The target is a four helix bundle protein from Bacteroidota: MNASFRKWAAYRKGMILSNRIDDLTASFPPNERFRLTDQICRSASSVCANLAESFAKRRYPKHFIAKITDSYGENCETQMWLDKALARGYITNKQYKEHNDLADEVGRLLHFMEHNPDHYAKKSNTK

The starting binder is a 113-residue nanobody: QVQLQESGGGLVQAGGSLRLSCAASGNSYLLKIMGWYRQAPGKEREFVAAILSVEDTEYADSVKGRFTISRDNAKNTVYLQMNSLKPEDTAVYYCASYVPSYWGQGTQVTVSS

This is the structural model for those sequences.
Amino acid sequence: MNASFRKWAAYRKGMILSNRIDDLTASFPPNERFRLTDQICRSASSVCANLAESFAKRRYPKHFIAKITDSYGENCETQMWLDKALARGYITNKQYKEHNDLADEVGRLLHFMEHNPDHYAKKSNTK
Amino acid sequence: QVQLQESGGGLVQAGGSLRLSCAASGNSYLLKIMGWYRQAPGKEREFVAAILSVEDTEYADSVKGRFTISRDNAKNTVYLQMNSLKPEDTAVYYCASYVPSYWGQGTQVTVSS
Repeated sequence: MNASFRKWAAYRKGMILSNRIDDLTASFPPNERFRLTDQICRSASSVCANLAESFAKRRYPKHFIAKITDSYGENCETQMWLDKALARGYITNKQYKEHNDLADEVGRLLHFMEHNPDHYAKKSNTK
Repeated sequence: QVQLQESGGGLVQAGGSLRLSCAASGNSYLLKIMGWYRQAPGKEREFVAAILSVEDTEYADSVKGRFTISRDNAKNTVYLQMNSLKPEDTAVYYCASYVPSYWGQGTQVTVSS
């Protein structure tokens, strides 16, 4: 599906962020496995999961926007967990900046999608 | 906050070309995504083109192949090259940043038949 959600800039950048979060957390303390590590990996991958789900809702602009807003929320949650990881000393300031800058970019791309639904969701060309 | 100033609008015959410019200044985060919208009389403002990243541009279907968006990061300026203009392209063209949260004052483009 070359014209699918896989071509969306938000999806491409979100997958990069999610994979880098997976790599980043591999070095977190084992006692975080079911706590911070689990939560940040879940929220980061959920950005892309909600984007994929939004594709199926393109015919219904309000439903499409709702899924994009869900992705935006998961991205904000990912940034909150990055803040926590920094505060706990699990990541360096450089690692924090690299990952948070990418999350900011994902957030800007999701913002664009949310506010331009006619470009991404099917237009009502019969209207 | 940001400041956006469009220029380059005017009157042109169908088939002609114009190049719009948008000089931008302000918060660099808000200037990362820049684009153009237009509003014809009696119609809602519609998306025209945006630069989402170095590699990613988006165009409305109605202008694809005819319009090209570009930017000069050194000058903080975004351009819209409009070729093969049609009377249907007549509108006020607005520059936007953090698309579509911040807007300029607009520049009129009129395409005569």

The site is mostly helical. Target L109 and F112 form a hydrophobic patch, bordered by R108, H111, N116 and H119, with A9 and R12 nearby. Numbering runs sequentially along each chain, without an antibody scheme. All structures and binding effects here come from computer prediction, not from experiment. Each variant is built on the best design so far, called the reference.

Problem: Binder Y98, in CDR3, rests against target R108 and H111, while V99 grazes H111. Is Y98R+V99I bad news for predicted binding?

Solution: Yes, very bad news. No reliable pose emerges. An arginine near target R108 may be repelled, though the two substitutions cannot be judged separately.

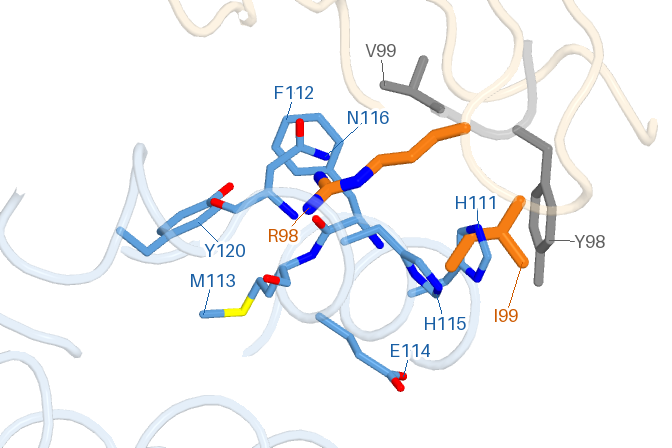
Y98R+V99I overlaid on the reference pose, with old side chains gray, new ones orange, and target residues including H111 and F112 blue. Here and below, any dashes link polar atoms that lie close in one sampled model; the text goes by what most predictions agree on, which may be fewer bonds.

Problem: Binder E58, in CDR2, touches and hydrogen-bonds to target H119. Is E58L predicted to be better, worse or tied?

Solution: Worse. Leucine contacts target F112 and H119, but that apparently fails to repay the lost hydrogen bond.

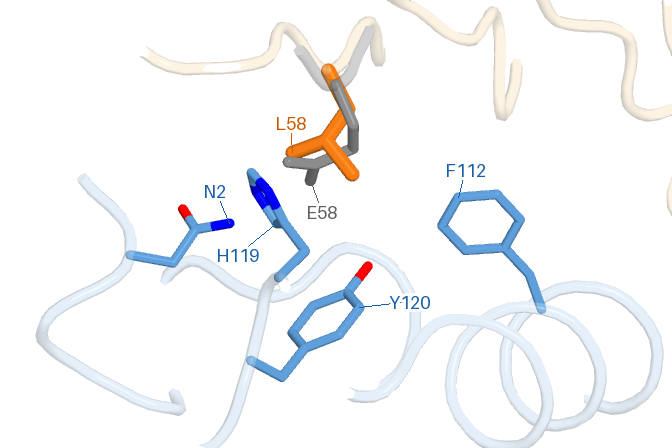
E58L beside target F112, H119 and Y120.

Problem: Binder L52, in CDR2, sits on target L109 and F112. Any predicted binding penalty from L52P?

Solution: Yes, a large one, and the pose becomes uncertain. Proline probably covers the patch poorly and may distort the loop.

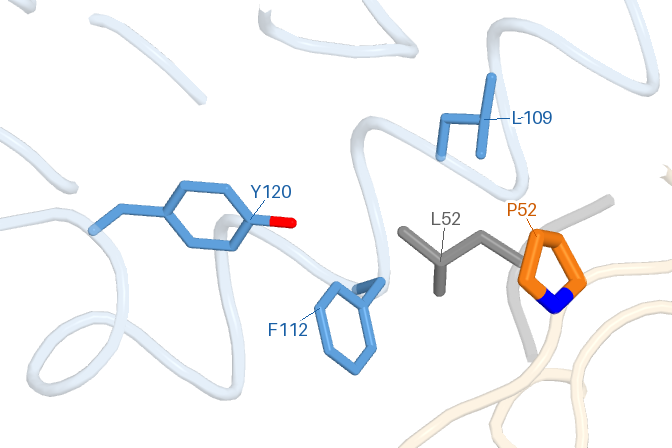
L52P overlaid on the reference pose, near target L109 and F112.

Problem: Binder Y29, in CDR1, leans on target R108, and binder E55 brushes target R12. Is Y29S+E55D a predicted upgrade?

Solution: No, a sideways move, so the reference stays. S29 only skims target R108, and D55 has no lasting contact. Neither original contact seems to contribute much.

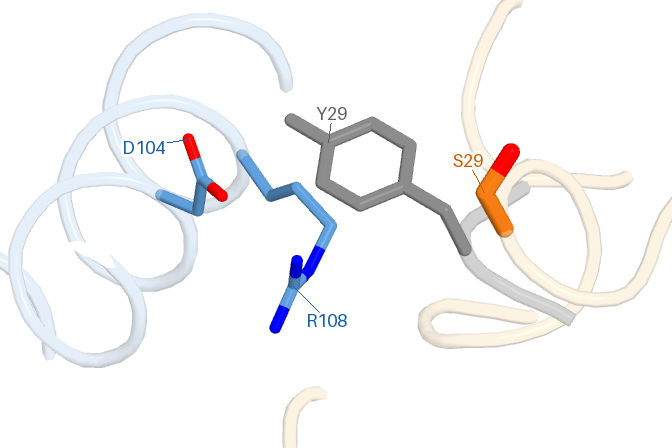
Y29S with target D104 and R108.

Problem: Binder Y98 lies against target R108 and H111. Would one expect Y98T to bind less well than the reference?

Solution: No, better binding is expected, and Y98T is carried forward. T98 makes no consistent contact here, and binder P100 loses target H115, so contacts do not explain the gain. Perhaps a smaller side chain lets the loop settle more easily.

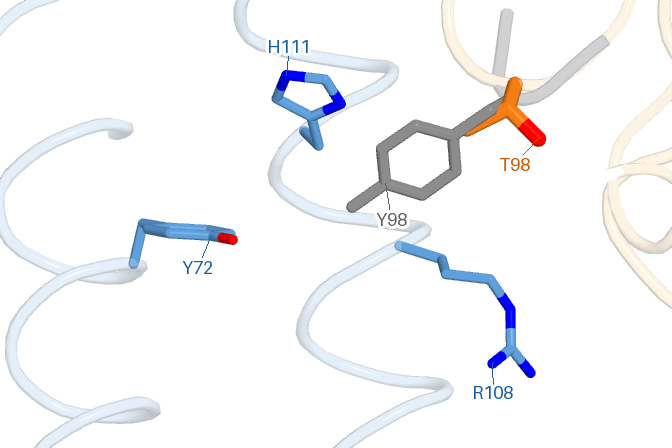
Y98T with target Y72, R108 and H111.

Problem: Binder E58 now touches target Y120 as well as hydrogen-bonding to H119. Is E58Y bad news for modelled binding?

Solution: Yes, very. Tyrosine contacts target F112, H119 and Y120 and hydrogen-bonds to Y120, but the pose shifts. Despite gaining some contacts elsewhere, the binder loses Y37's hydrogen bond to target N116, F47's contact with target F112 and K32's with target R108. The ring seems too bulky for the original arrangement.

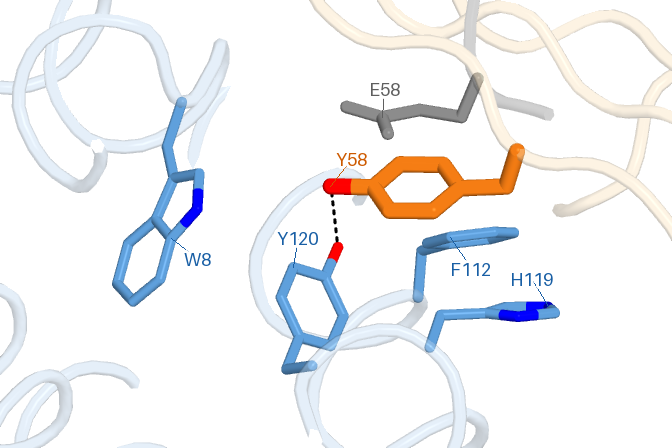
E58Y among target W8, F112, H119 and Y120.

Problem: Binder I33 and L52 both cover target L109 and F112, and I33 also meets target R108. Is the prediction for I33L+L52I better, worse or a tie?

Solution: Far worse, with no dependable pose. Both substitutions preserve size and hydrophobicity, which suggests that shape matters at one or both positions.

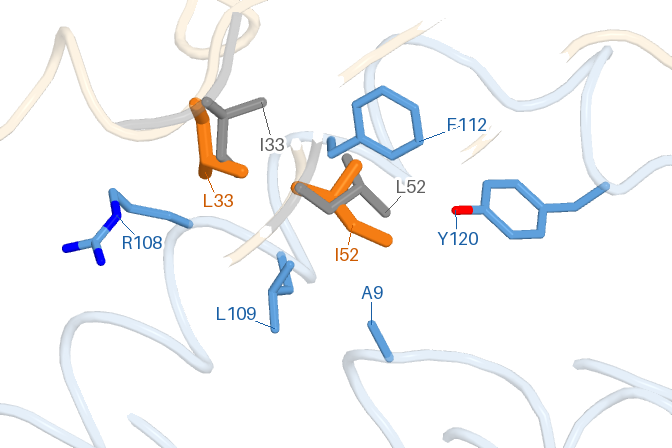
I33L+L52I with target R108, L109 and F112.

Problem: Binder Y29 now only grazes target D104 and R108, and binder Y59 grazes target H119. Any computed penalty from Y29V+Y59P?

Solution: None, and no bonus either, so neither is kept. V29 has no stable contact, P59 still brushes target H119, and binder E58 gains a hydrogen bond to target Y120. Both substituted positions look peripheral.

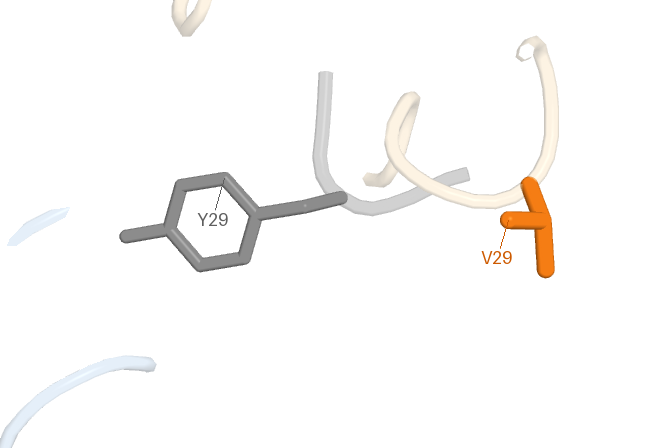
Y29V, with the earlier binder overlaid on the new pose.

Problem: Binder S53, in CDR2, just reaches target E105, while binder V99 rests on target H111. Is S53N+V99S an upgrade in predicted binding?

Solution: Yes, and both join Y98T in the reference. N53 hydrogen-bonds to target E105 and S99 keeps the H111 contact, though binder E58 loses its packing against target H119. Asparagine's longer reach plausibly helps, but this variant cannot divide the credit.

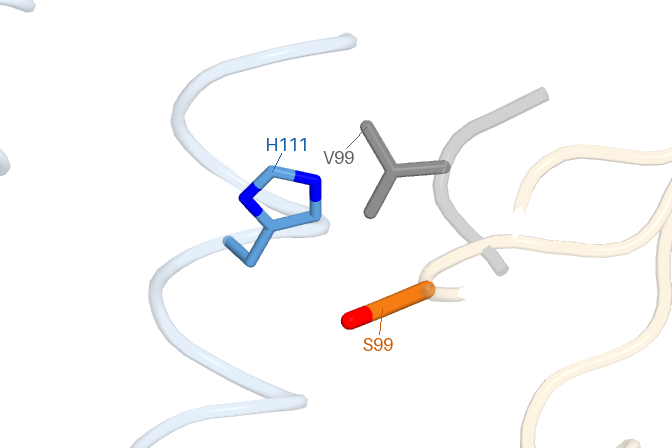
V99S near target H111, with the earlier binder overlaid on the new pose.

Problem: Binder L52 still covers target L109 and F112. Is weaker binding expected from L52D?

Solution: Yes, far weaker binding is predicted, and no convincing pose appears. Burying a charge against hydrophobic side chains probably costs too much, since aspartate must shed water without gaining a partner.

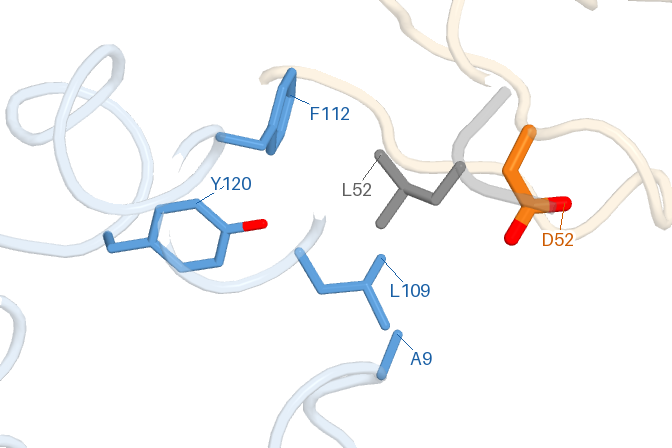
L52D overlaid on the reference pose, near target L109 and F112.

Problem: In the current reference, binder T98 nestles against target H111 and F112. Is T98V bad news for predicted binding?

Solution: Neither good nor bad, and threonine stays. Valine keeps the contact with target F112. The two have similar shapes, so compactness seems to matter more than the hydroxyl.

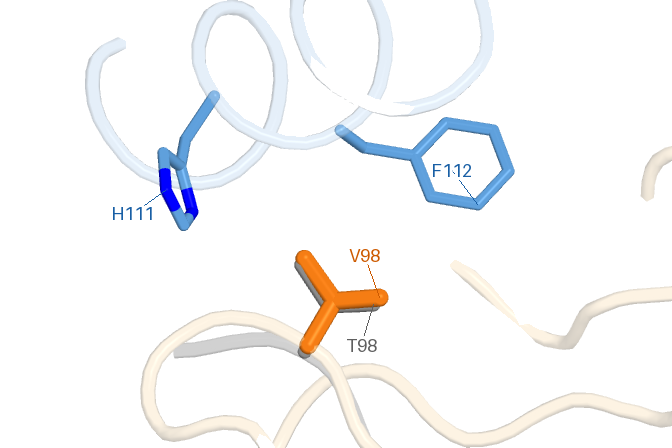
T98V beside target H111 and F112.

Problem: Binder D56, in CDR2, touches target A9 and forms a salt bridge with R12. Does D56I come out better, worse or tied in the prediction?

Solution: Far worse, without a trustworthy pose. Isoleucine cannot pair with the target's arginine, which likely removes an anchor.

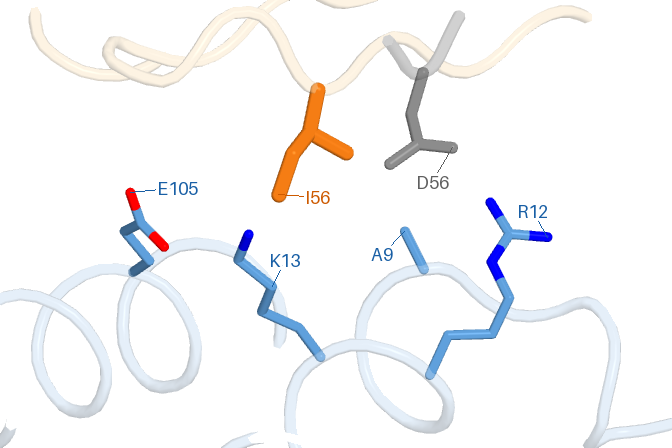
D56I with target A9, R12 and K13.

Problem: Binder D56 meets target A9 and R12, while binder Y59 skims target H119. Any modelled penalty from D56E+Y59K?

Solution: Yes, a penalty. E56 retains both the packing and the salt bridge, and K59 still skims target H119, so these contacts offer no explanation. Glutamate's extra length or lysine's charge could be responsible.

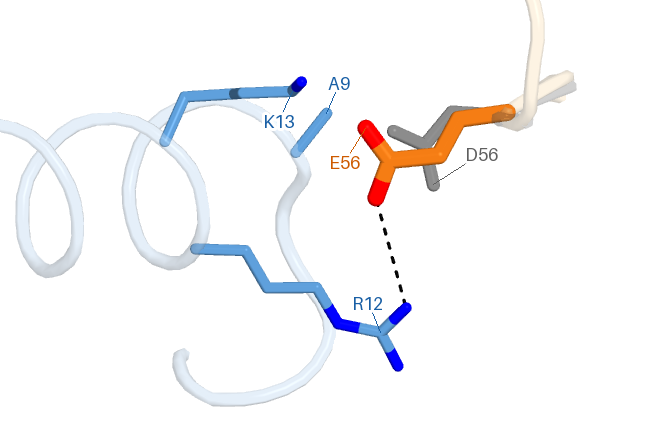
D56E beside target A9, R12 and K13.

Problem: Binder K32, in CDR1, lies along target R108, and binder T98 touches target H111 and F112. Is K32V+T98Y a predicted upgrade?

Solution: No, a steep downgrade, leaving the pose in doubt. Valine may be too short to replace lysine, and the returning ring may crowd CDR3.

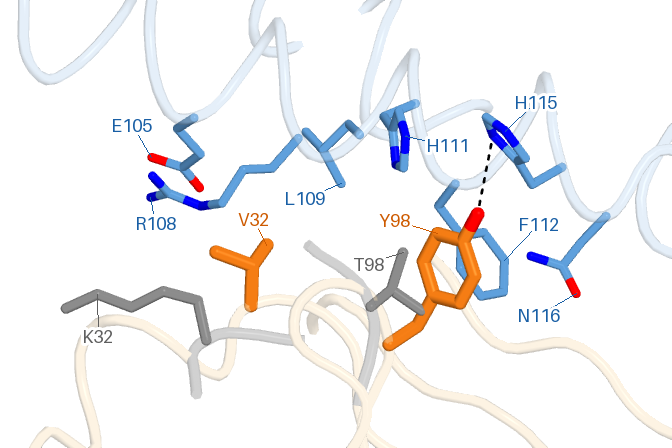
K32V+T98Y with target R108, L109, H111 and F112.

Problem: Binder T98 and S99 both contact target H111, and T98 also meets target F112. Would one expect T98F+S99V to weaken binding?

Solution: Yes, weaker binding is predicted. F98 touches target F112, and V99 touches target R108 and H111. This fits a preference for a small residue at binder position 98, although losing the serine may also count.

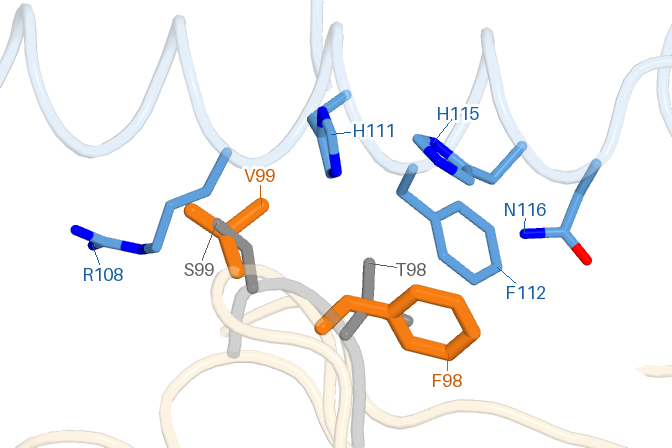
T98F+S99V near target R108, H111 and F112.

Problem: Binder L52 sits on target L109 and F112, and binder T98 on target H111 and F112. Is L52P+T98S bad news for computed binding?

Solution: Yes, very bad news, with no credible pose. L52P was already very damaging alone, so it is the likely cause, and we learn little about serine.

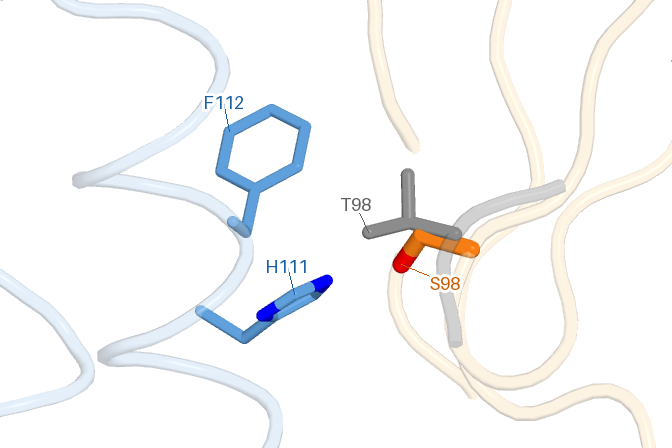
T98S overlaid on the reference pose, near target H111 and F112.

Problem: Binder N53 hydrogen-bonds to target E105, and binder T98 contacts target H111 and F112. Which predicted tag fits N53S+T98Y: better, worse or tie?

Solution: Worse. S53 only grazes target E105, while Y98 returns to target R108 and H111. Binder Y29 and E58 regain some packing, but the missing hydrogen bond, the larger ring, or both apparently outweigh it.

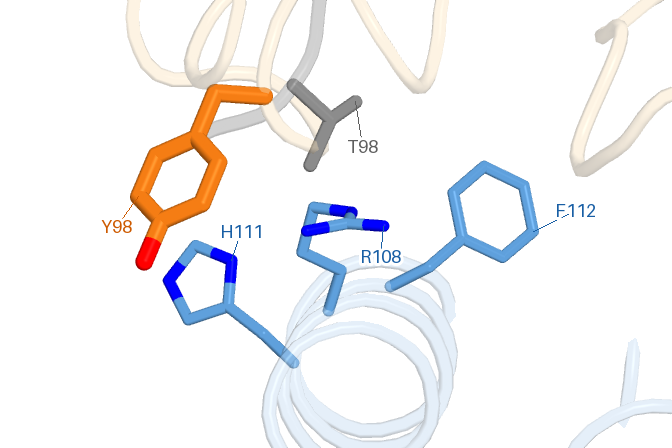
T98Y with target R108, H111 and F112.

The best design overall is Y98T+S53N+V99S, which has a confidently modelled interface and is predicted to bind better than the start: QVQLQESGGGLVQAGGSLRLSCAASGNSYLLKIMGWYRQAPGKEREFVAAILNVEDTEYADSVKGRFTISRDNAKNTVYLQMNSLKPEDTAVYYCASTSPSYWGQGTQVTVSS

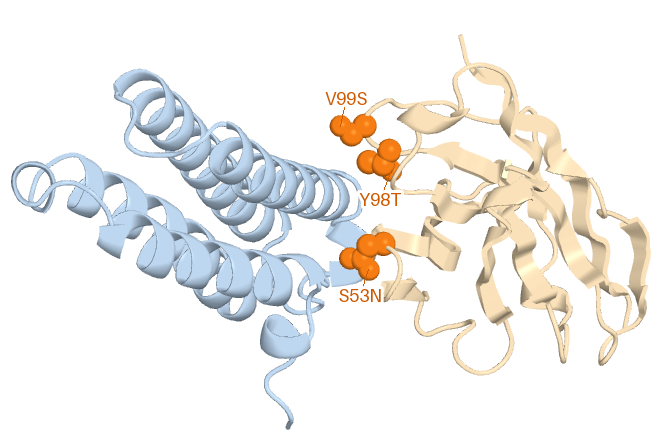
The final complex, with the target pale blue, the binder pale orange, and the side chains from Y98T+S53N+V99S as orange spheres.

The predictions favor a closely fitted hydrophobic center, with binder I33, F47, A50 and L52 covering the patch formed by target L109 and F112. Keep isoleucine at 33 and leucine at 52. Proline or aspartate at 52 is heavily penalized, as is exchanging the two isomers.

Around that center, they favor matched polar partners: binder D56 for target R12, binder E58 for target H119, and probably binder N53 for target E105, a substitution whose gain appears together with S99. Avoid hydrophobic or aromatic replacements for these acids. Binder Y37 at target N116 and binder K32 at target R108 also look worth keeping, though neither is tested alone.

In CDR3, the predictions favor a compact threonine or valine at 98 over an aromatic ring, while binder positions 29 and 59 appear more forgiving. Extra contacts are not enough against this target if they disturb the central fit or cost a polar partner.